Biochemist: Which surface does this nanobody cover on its target, the glutathione-dependent formaldehyde-activating enzyme GFA from Alphaproteobacteria?

Structural biologist: Mostly loops: the N-terminal tail and neighbouring stretches from the C-terminal part of the chain. All structures and outcomes here are computed predictions, not measurements.

Biochemist: The target sequence is MPANPFNTPPPYEGGCACGAVRYRIEAETIGSRVCHCRICQKAMASPFLAVASFPKKAVTVTGETARWRSSERLWRHFCPKCGSSVTLEPLDGDRLGFPLATLDDPQSINPEMHIWVSAKVPWLMLSDGLPQYPEGSPEPYRTA

The starting nanobody is EVQLVESGGGLVQAGGSLRLSCVASGITVKTHMLAWYRQPPGNERDWVATIWLNRIKYADSVKGRFTVSRDNAKNTLYLQMNSLEPEDTATYYCWDRFNRIWGQGTLVTVSS

Numbering runs sequentially along each chain, with no antibody scheme. The first round changes the binder's CDR3 with F98N. What happens?

Structural biologist: It ranks about level with the start, which remains the baseline, our best design so far. The ring lies against target E112 and P131, whereas asparagine hydrogen-bonds to the E112 backbone. Binder R55 also loses its hydrogen bond to target N110. Gains and losses may cancel.

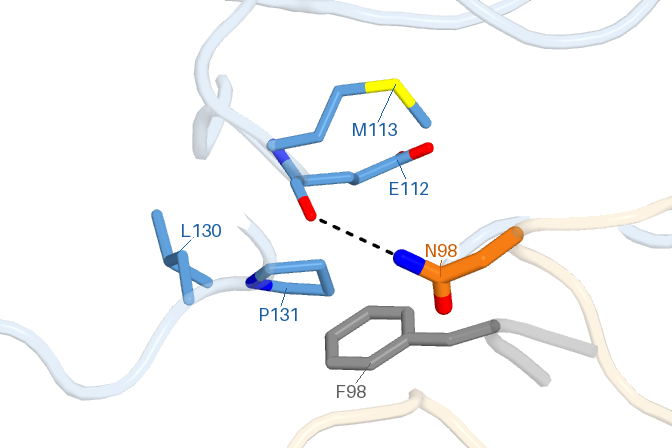
F98N near target E112 and P131, with the old side chain gray, the new one orange and target residues blue. Only one of the repeated predictions is pictured each time, with dashes for its possible hydrogen bonds; only those that persist from model to model count as bonds in the text.

Biochemist: What about L53P, in CDR2?

Structural biologist: It ranks lower. Leucine only grazes target D128, while proline meets G129, and binder N54 gains a hydrogen bond to the D128 backbone. Binder F98 replaces R100 against target Y141. These contacts don't clearly explain the drop.

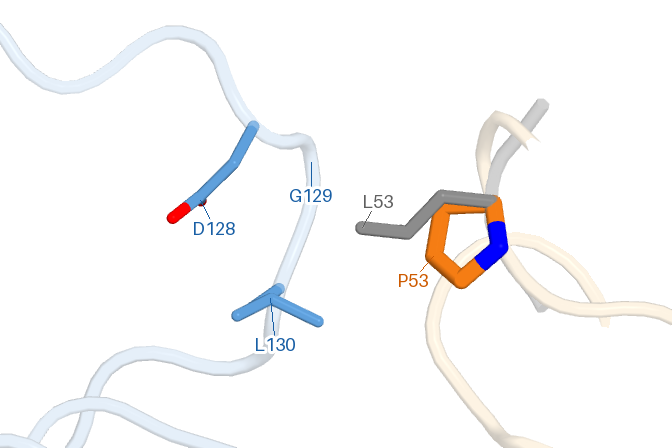
L53P near target D128 and G129, with the old binder overlaid on the new pose.

Biochemist: And L53M and K57S in CDR2, with R97K in CDR3?

Structural biologist: Computed binding goes down. Methionine reaches target D128 and G129, but serine loses K57's hydrogen bond to the target P5 backbone. Lysine lacks R97's salt bridge to target E112 and its hydrogen bond to the P2 backbone. Those polar losses are plausible causes, though this round cannot separate them.

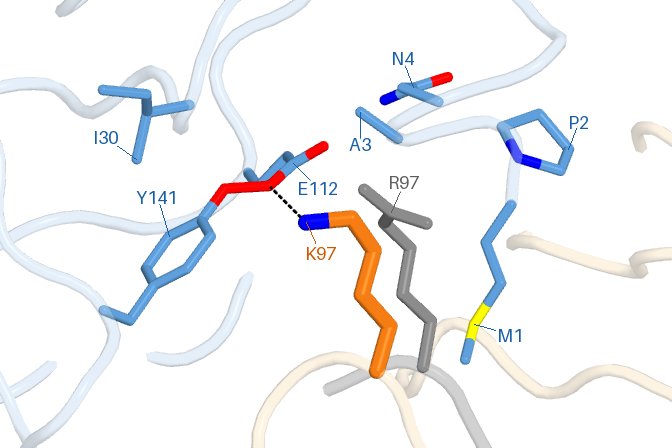
R97K near target P2, N4 and E112.

Biochemist: How does M33W in CDR1 fare alongside R97W and F98N?

Structural biologist: The trio ranks far worse, and the pose shifts. M33 touches target N4, while W33 spreads to F6, E112 and L130 too. W97 rests on target M1 and P2 without arginine's salt bridge or hydrogen bond, and N98 bonds to the G129 backbone. Two bulky rings may not fit the original arrangement.

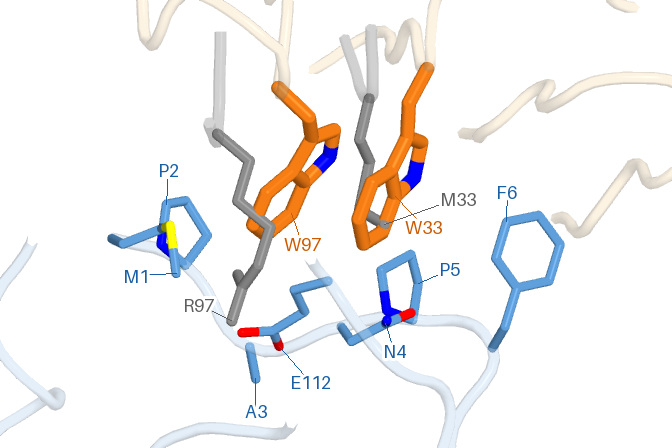
R97W and M33W near target P2, N4, F6 and E112.

Biochemist: Suppose we combine M33Y, L53F and R55N?

Structural biologist: That is predicted to weaken binding greatly. Tyrosine hydrogen-bonds to target N4 and touches F6, and phenylalanine settles against D128. N55 keeps arginine's contact with target F6 but loses its hydrogen bond to N110. The contacts alone don't account for so large a fall.

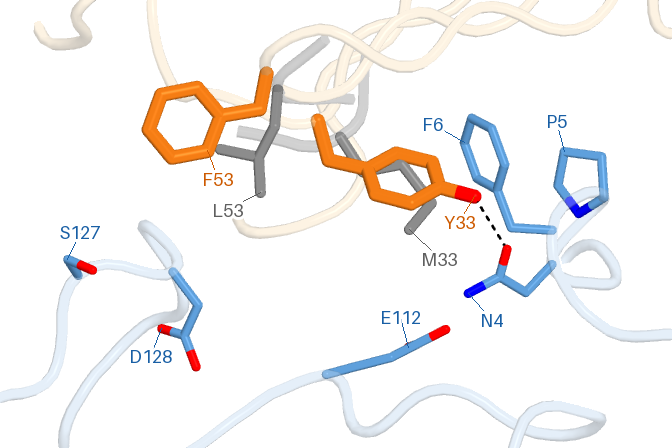
M33Y and L53F near target N4, F6 and D128.

Biochemist: What does T50N do in CDR2?

Structural biologist: It is inferior by the score. Both residues sit against target P5 and F6, so the contacts offer no explanation. Perhaps threonine's methyl group suits those nonpolar rings better than an amide does.

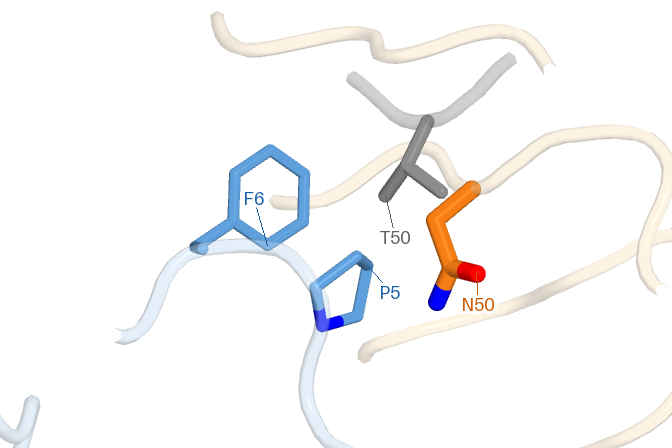
T50N beside target P5 and F6.

Biochemist: And M33I?

Structural biologist: It ranks higher and becomes the baseline. The side chain trades target N4 for E112. Binder F98 gains contact with target Y141 and binder R100 with A144, although R55's bond to target N110 goes. A compact, branched residue may let CDR3 settle closer.

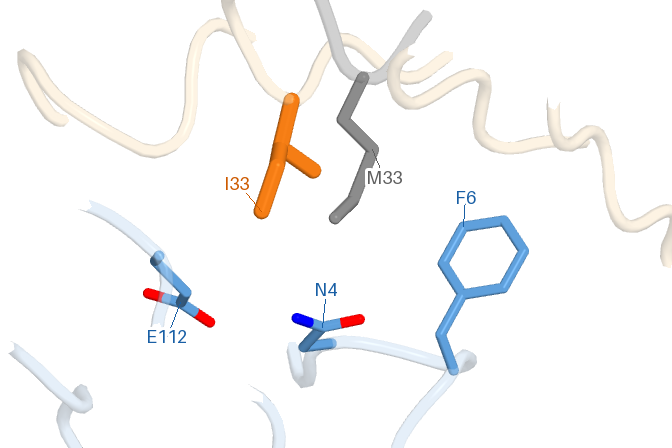
M33I near target N4, F6 and E112.

Biochemist: What comes of K30R, H32N and I33M, all in CDR1?

Structural biologist: Computed binding falls. Binder positions 30 and 32 have no lasting contact before or after, and methionine leaves target E112 for N4 and F6. Binder T31 loses target P131, F98 loses M113, and R97 loses a hydrogen bond to the target I30 backbone. Undoing M33I is a likely contributor, given the previous round.

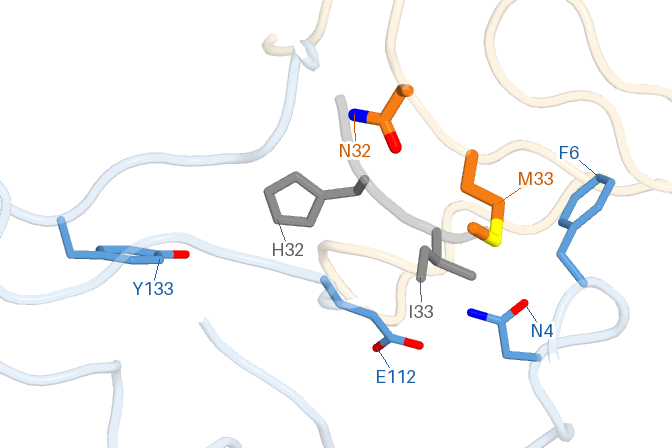
I33M and H32N with target N4, F6, E112 and Y133.

Biochemist: How about W52G, in CDR2?

Structural biologist: It ranks far lower. Tryptophan spans target F6, N110, P111, E112 and L130, whereas glycine scarcely reaches F6. Binder T31, I33 and K57 lose contacts too. The broad ring seems to hold the target's tail and neighbouring loops against the binder together.

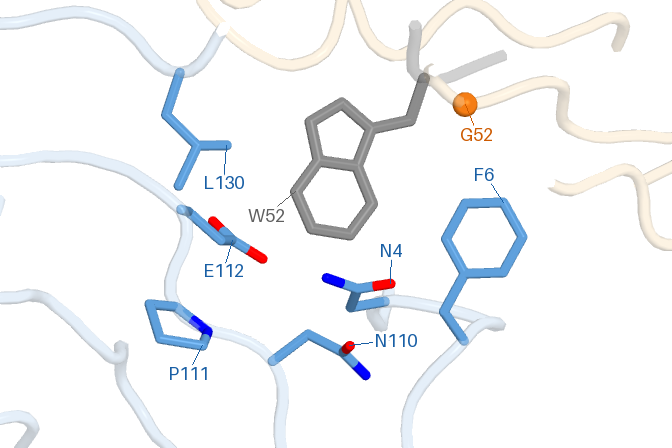
W52G near target F6, N110, P111 and L130.

Biochemist: And R97K by itself?

Structural biologist: It is far inferior by the score. Lysine keeps the salt bridge to target E112 and touches A3 and N4, but arginine's hydrogen bonds to the backbones of target P2 and I30 disappear. Charge alone seems insufficient, probably because the guanidinium group can serve several partners at once.

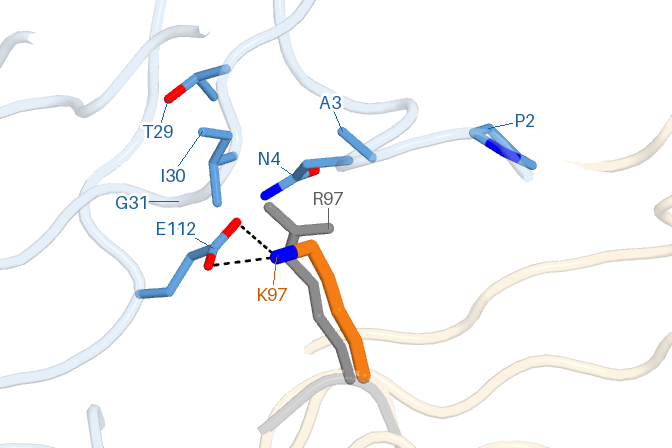
R97K among target P2, N4, I30 and E112.

Biochemist: What follows from R100L, in CDR3?

Structural biologist: It is predicted to weaken binding. Arginine lies along target M1, P140, Y141 and A144 and hydrogen-bonds to the backbones of I30 and Y141. Leucine keeps only M1 and P140, presumably lacking both the reach and the donors.

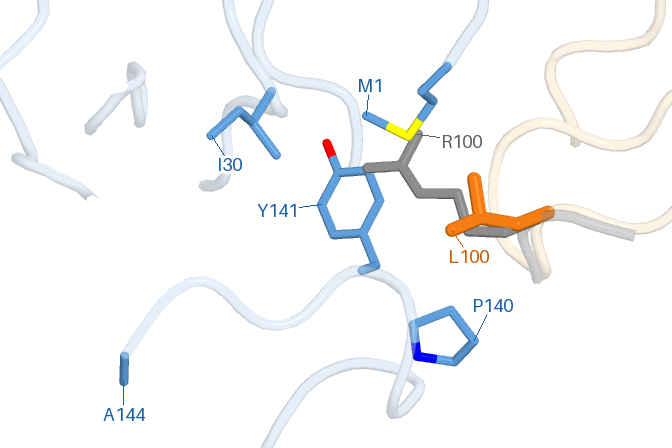
R100L near target M1, I30, P140 and Y141.

Biochemist: Where does I33W land?

Structural biologist: It ranks worse. Tryptophan meets target N4 and F6 instead of E112. CDR2 gains hydrogen bonds to target D128 and N110, but binder T31 loses P131 and R97 loses its bond to target I30. Extra bulk here may disturb the neighbouring contacts.

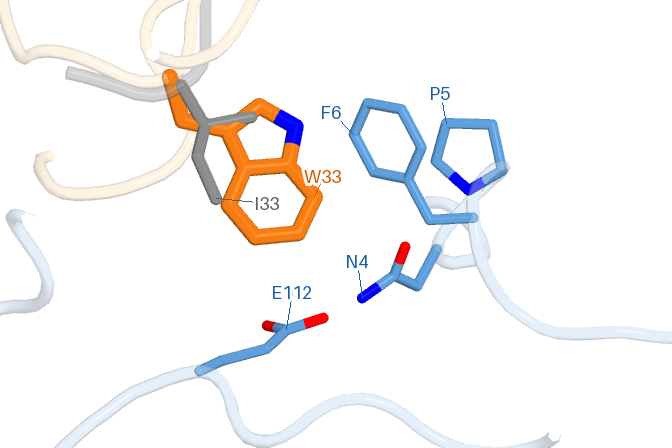
I33W near target N4, F6 and E112, with the old binder overlaid on the new pose.

Biochemist: And F98Y?

Structural biologist: Computed binding is essentially unchanged, so the baseline stays. Tyrosine retains target E112, M113 and P131 and adds a hydrogen bond to the E112 backbone. It gives up Y141, and binder T31 loses target P131. As with asparagine, the new bond brings no net gain.

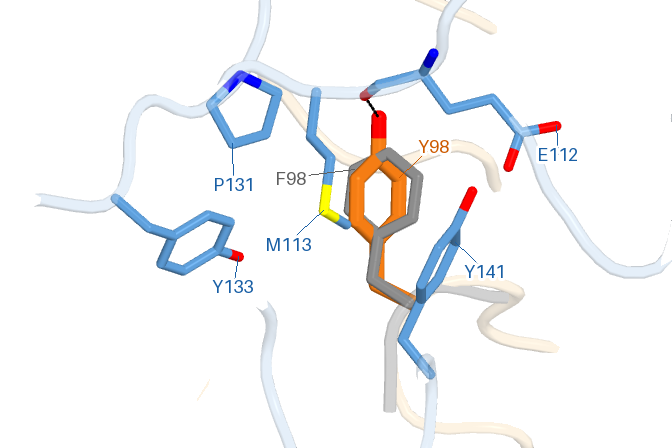
F98Y near target E112, M113, P131 and Y141.

Biochemist: What about W95L, at the base of CDR3?

Structural biologist: Computed binding drops sharply. Leucine still touches target P2, as tryptophan does, but binder Y37 loses that proline. Binder R97 loses its bond to target I30 and its close packing against E112. The large ring probably supports the residues around it.

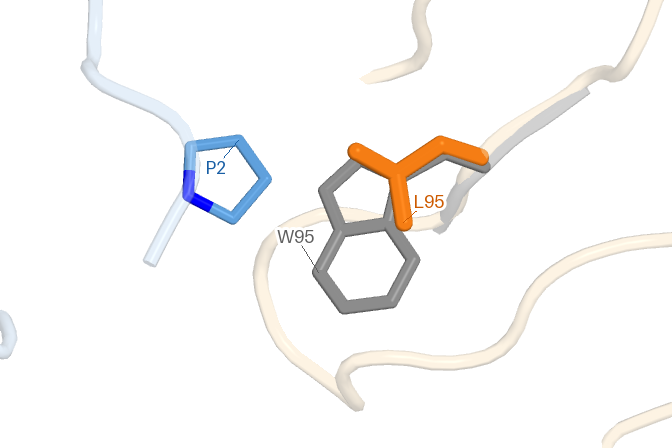
W95L beside target P2.

Biochemist: How does N99M do, also in CDR3?

Structural biologist: It is superior by the score and is carried forward. Asparagine only brushes target P140, while methionine lies against both P138 and P140. A longer, nonpolar side chain plausibly suits these proline rings.

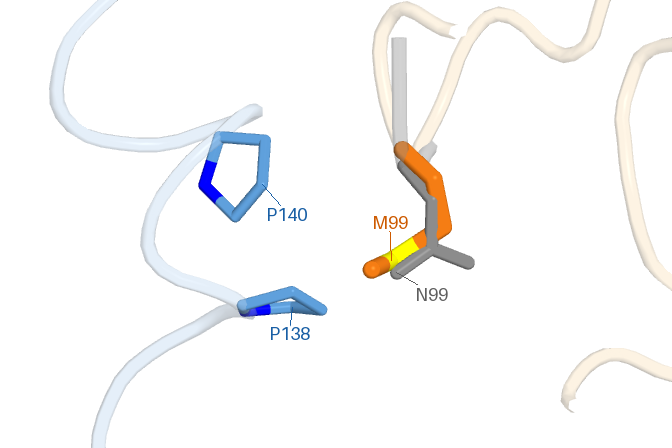
N99M beside target P138 and P140.

Biochemist: And K30S, T31N and F98N together?

Structural biologist: They are predicted to strengthen binding, and all three enter the baseline. Binder position 30 still has no stable contact. N31 keeps threonine's contact with target P131 and adds a hydrogen bond to the G129 backbone. N98 only skims target E112, M113, P131 and Y141, which phenylalanine covers. The new bond may help, but no single change can take the credit.

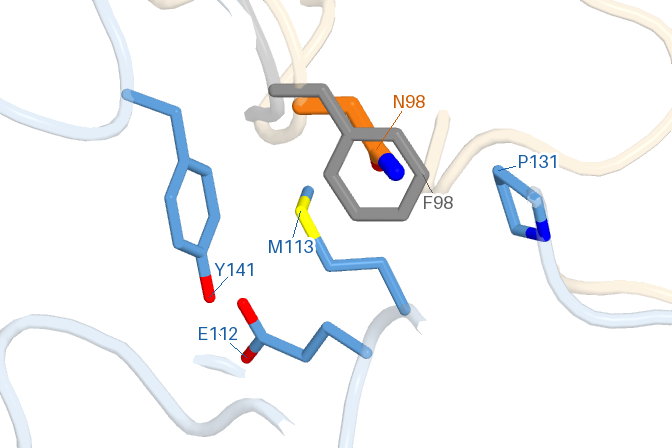
F98N near target E112, M113, P131 and Y141.

Biochemist: What happens with W52N?

Structural biologist: It ranks lower. Asparagine retains target F6 but loses N110, P111 and L130, while binder N98 gains a bond to the target E112 backbone. Like glycine, it appears too small to span this patch.

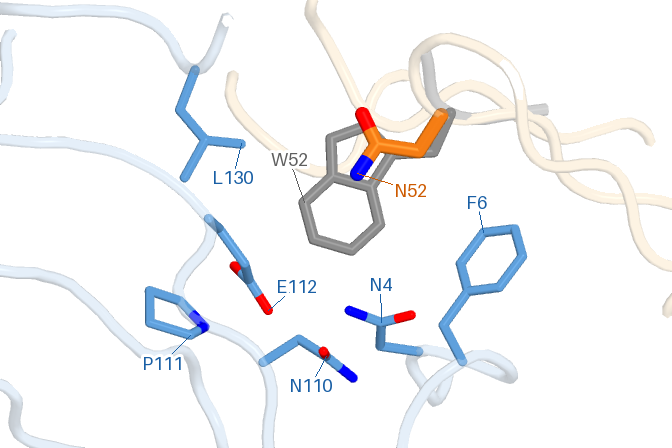
W52N near target F6, N110, P111 and L130.

Biochemist: And H32F, R55A and R100Y, one in each CDR?

Structural biologist: That design ranks far worse. Phenylalanine rests on target P131, which histidine hardly reaches, and alanine keeps R55's contact with F6. Y100 preserves the hydrogen bond to target I30 and contact with M1 and Y141, but loses P140 and A144. That loss echoes R100L, though any of the three changes could contribute.

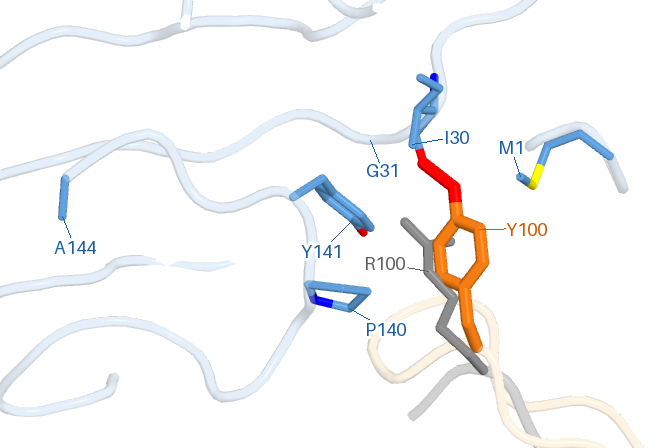
R100Y near target M1, I30, P140, Y141 and A144.

Biochemist: So which design is best overall?

Structural biologist: The one carrying K30S, T31N, M33I, F98N and N99M. It ranks far higher than the start, and its interface is predicted with confidence.

Its sequence is EVQLVESGGGLVQAGGSLRLSCVASGITVSNHILAWYRQPPGNERDWVATIWLNRIKYADSVKGRFTVSRDNAKNTLYLQMNSLEPEDTATYYCWDRNMRIWGQGTLVTVSS

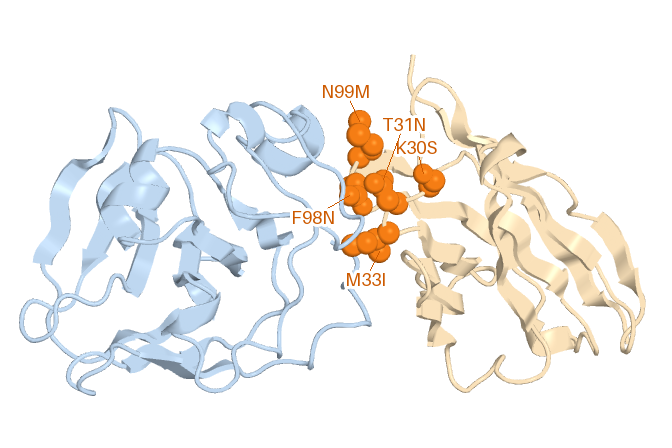
The final complex, with the target pale blue, the binder pale orange and side chains differing from the start as orange spheres.

Biochemist: What does this target want from a binder?

Structural biologist: The predictions favor a cradle for the target's N-terminal tail. Binder W95, Y37 and W102 surround target P2, while binder W47, T50 and K57 meet P5. Tryptophan at binder position 52 links target F6 to N110, P111 and L130.

They also favor arginine at binder positions 97 and 100, combining reach with hydrogen bonds to the target backbone, and at 97 a salt bridge to target E112. Compact isoleucine is preferred at 33, and nonpolar methionine at 99 by the target's prolines. Position 98 tolerates phenylalanine, tyrosine or asparagine, while asparagine at 31 has support only in combination.

The changes to avoid, by these predictions, are shrinking either tryptophan at 52 or 95, replacing either key arginine (even with lysine at 97), and putting an aromatic ring at 33, asparagine at 50 or proline at 53.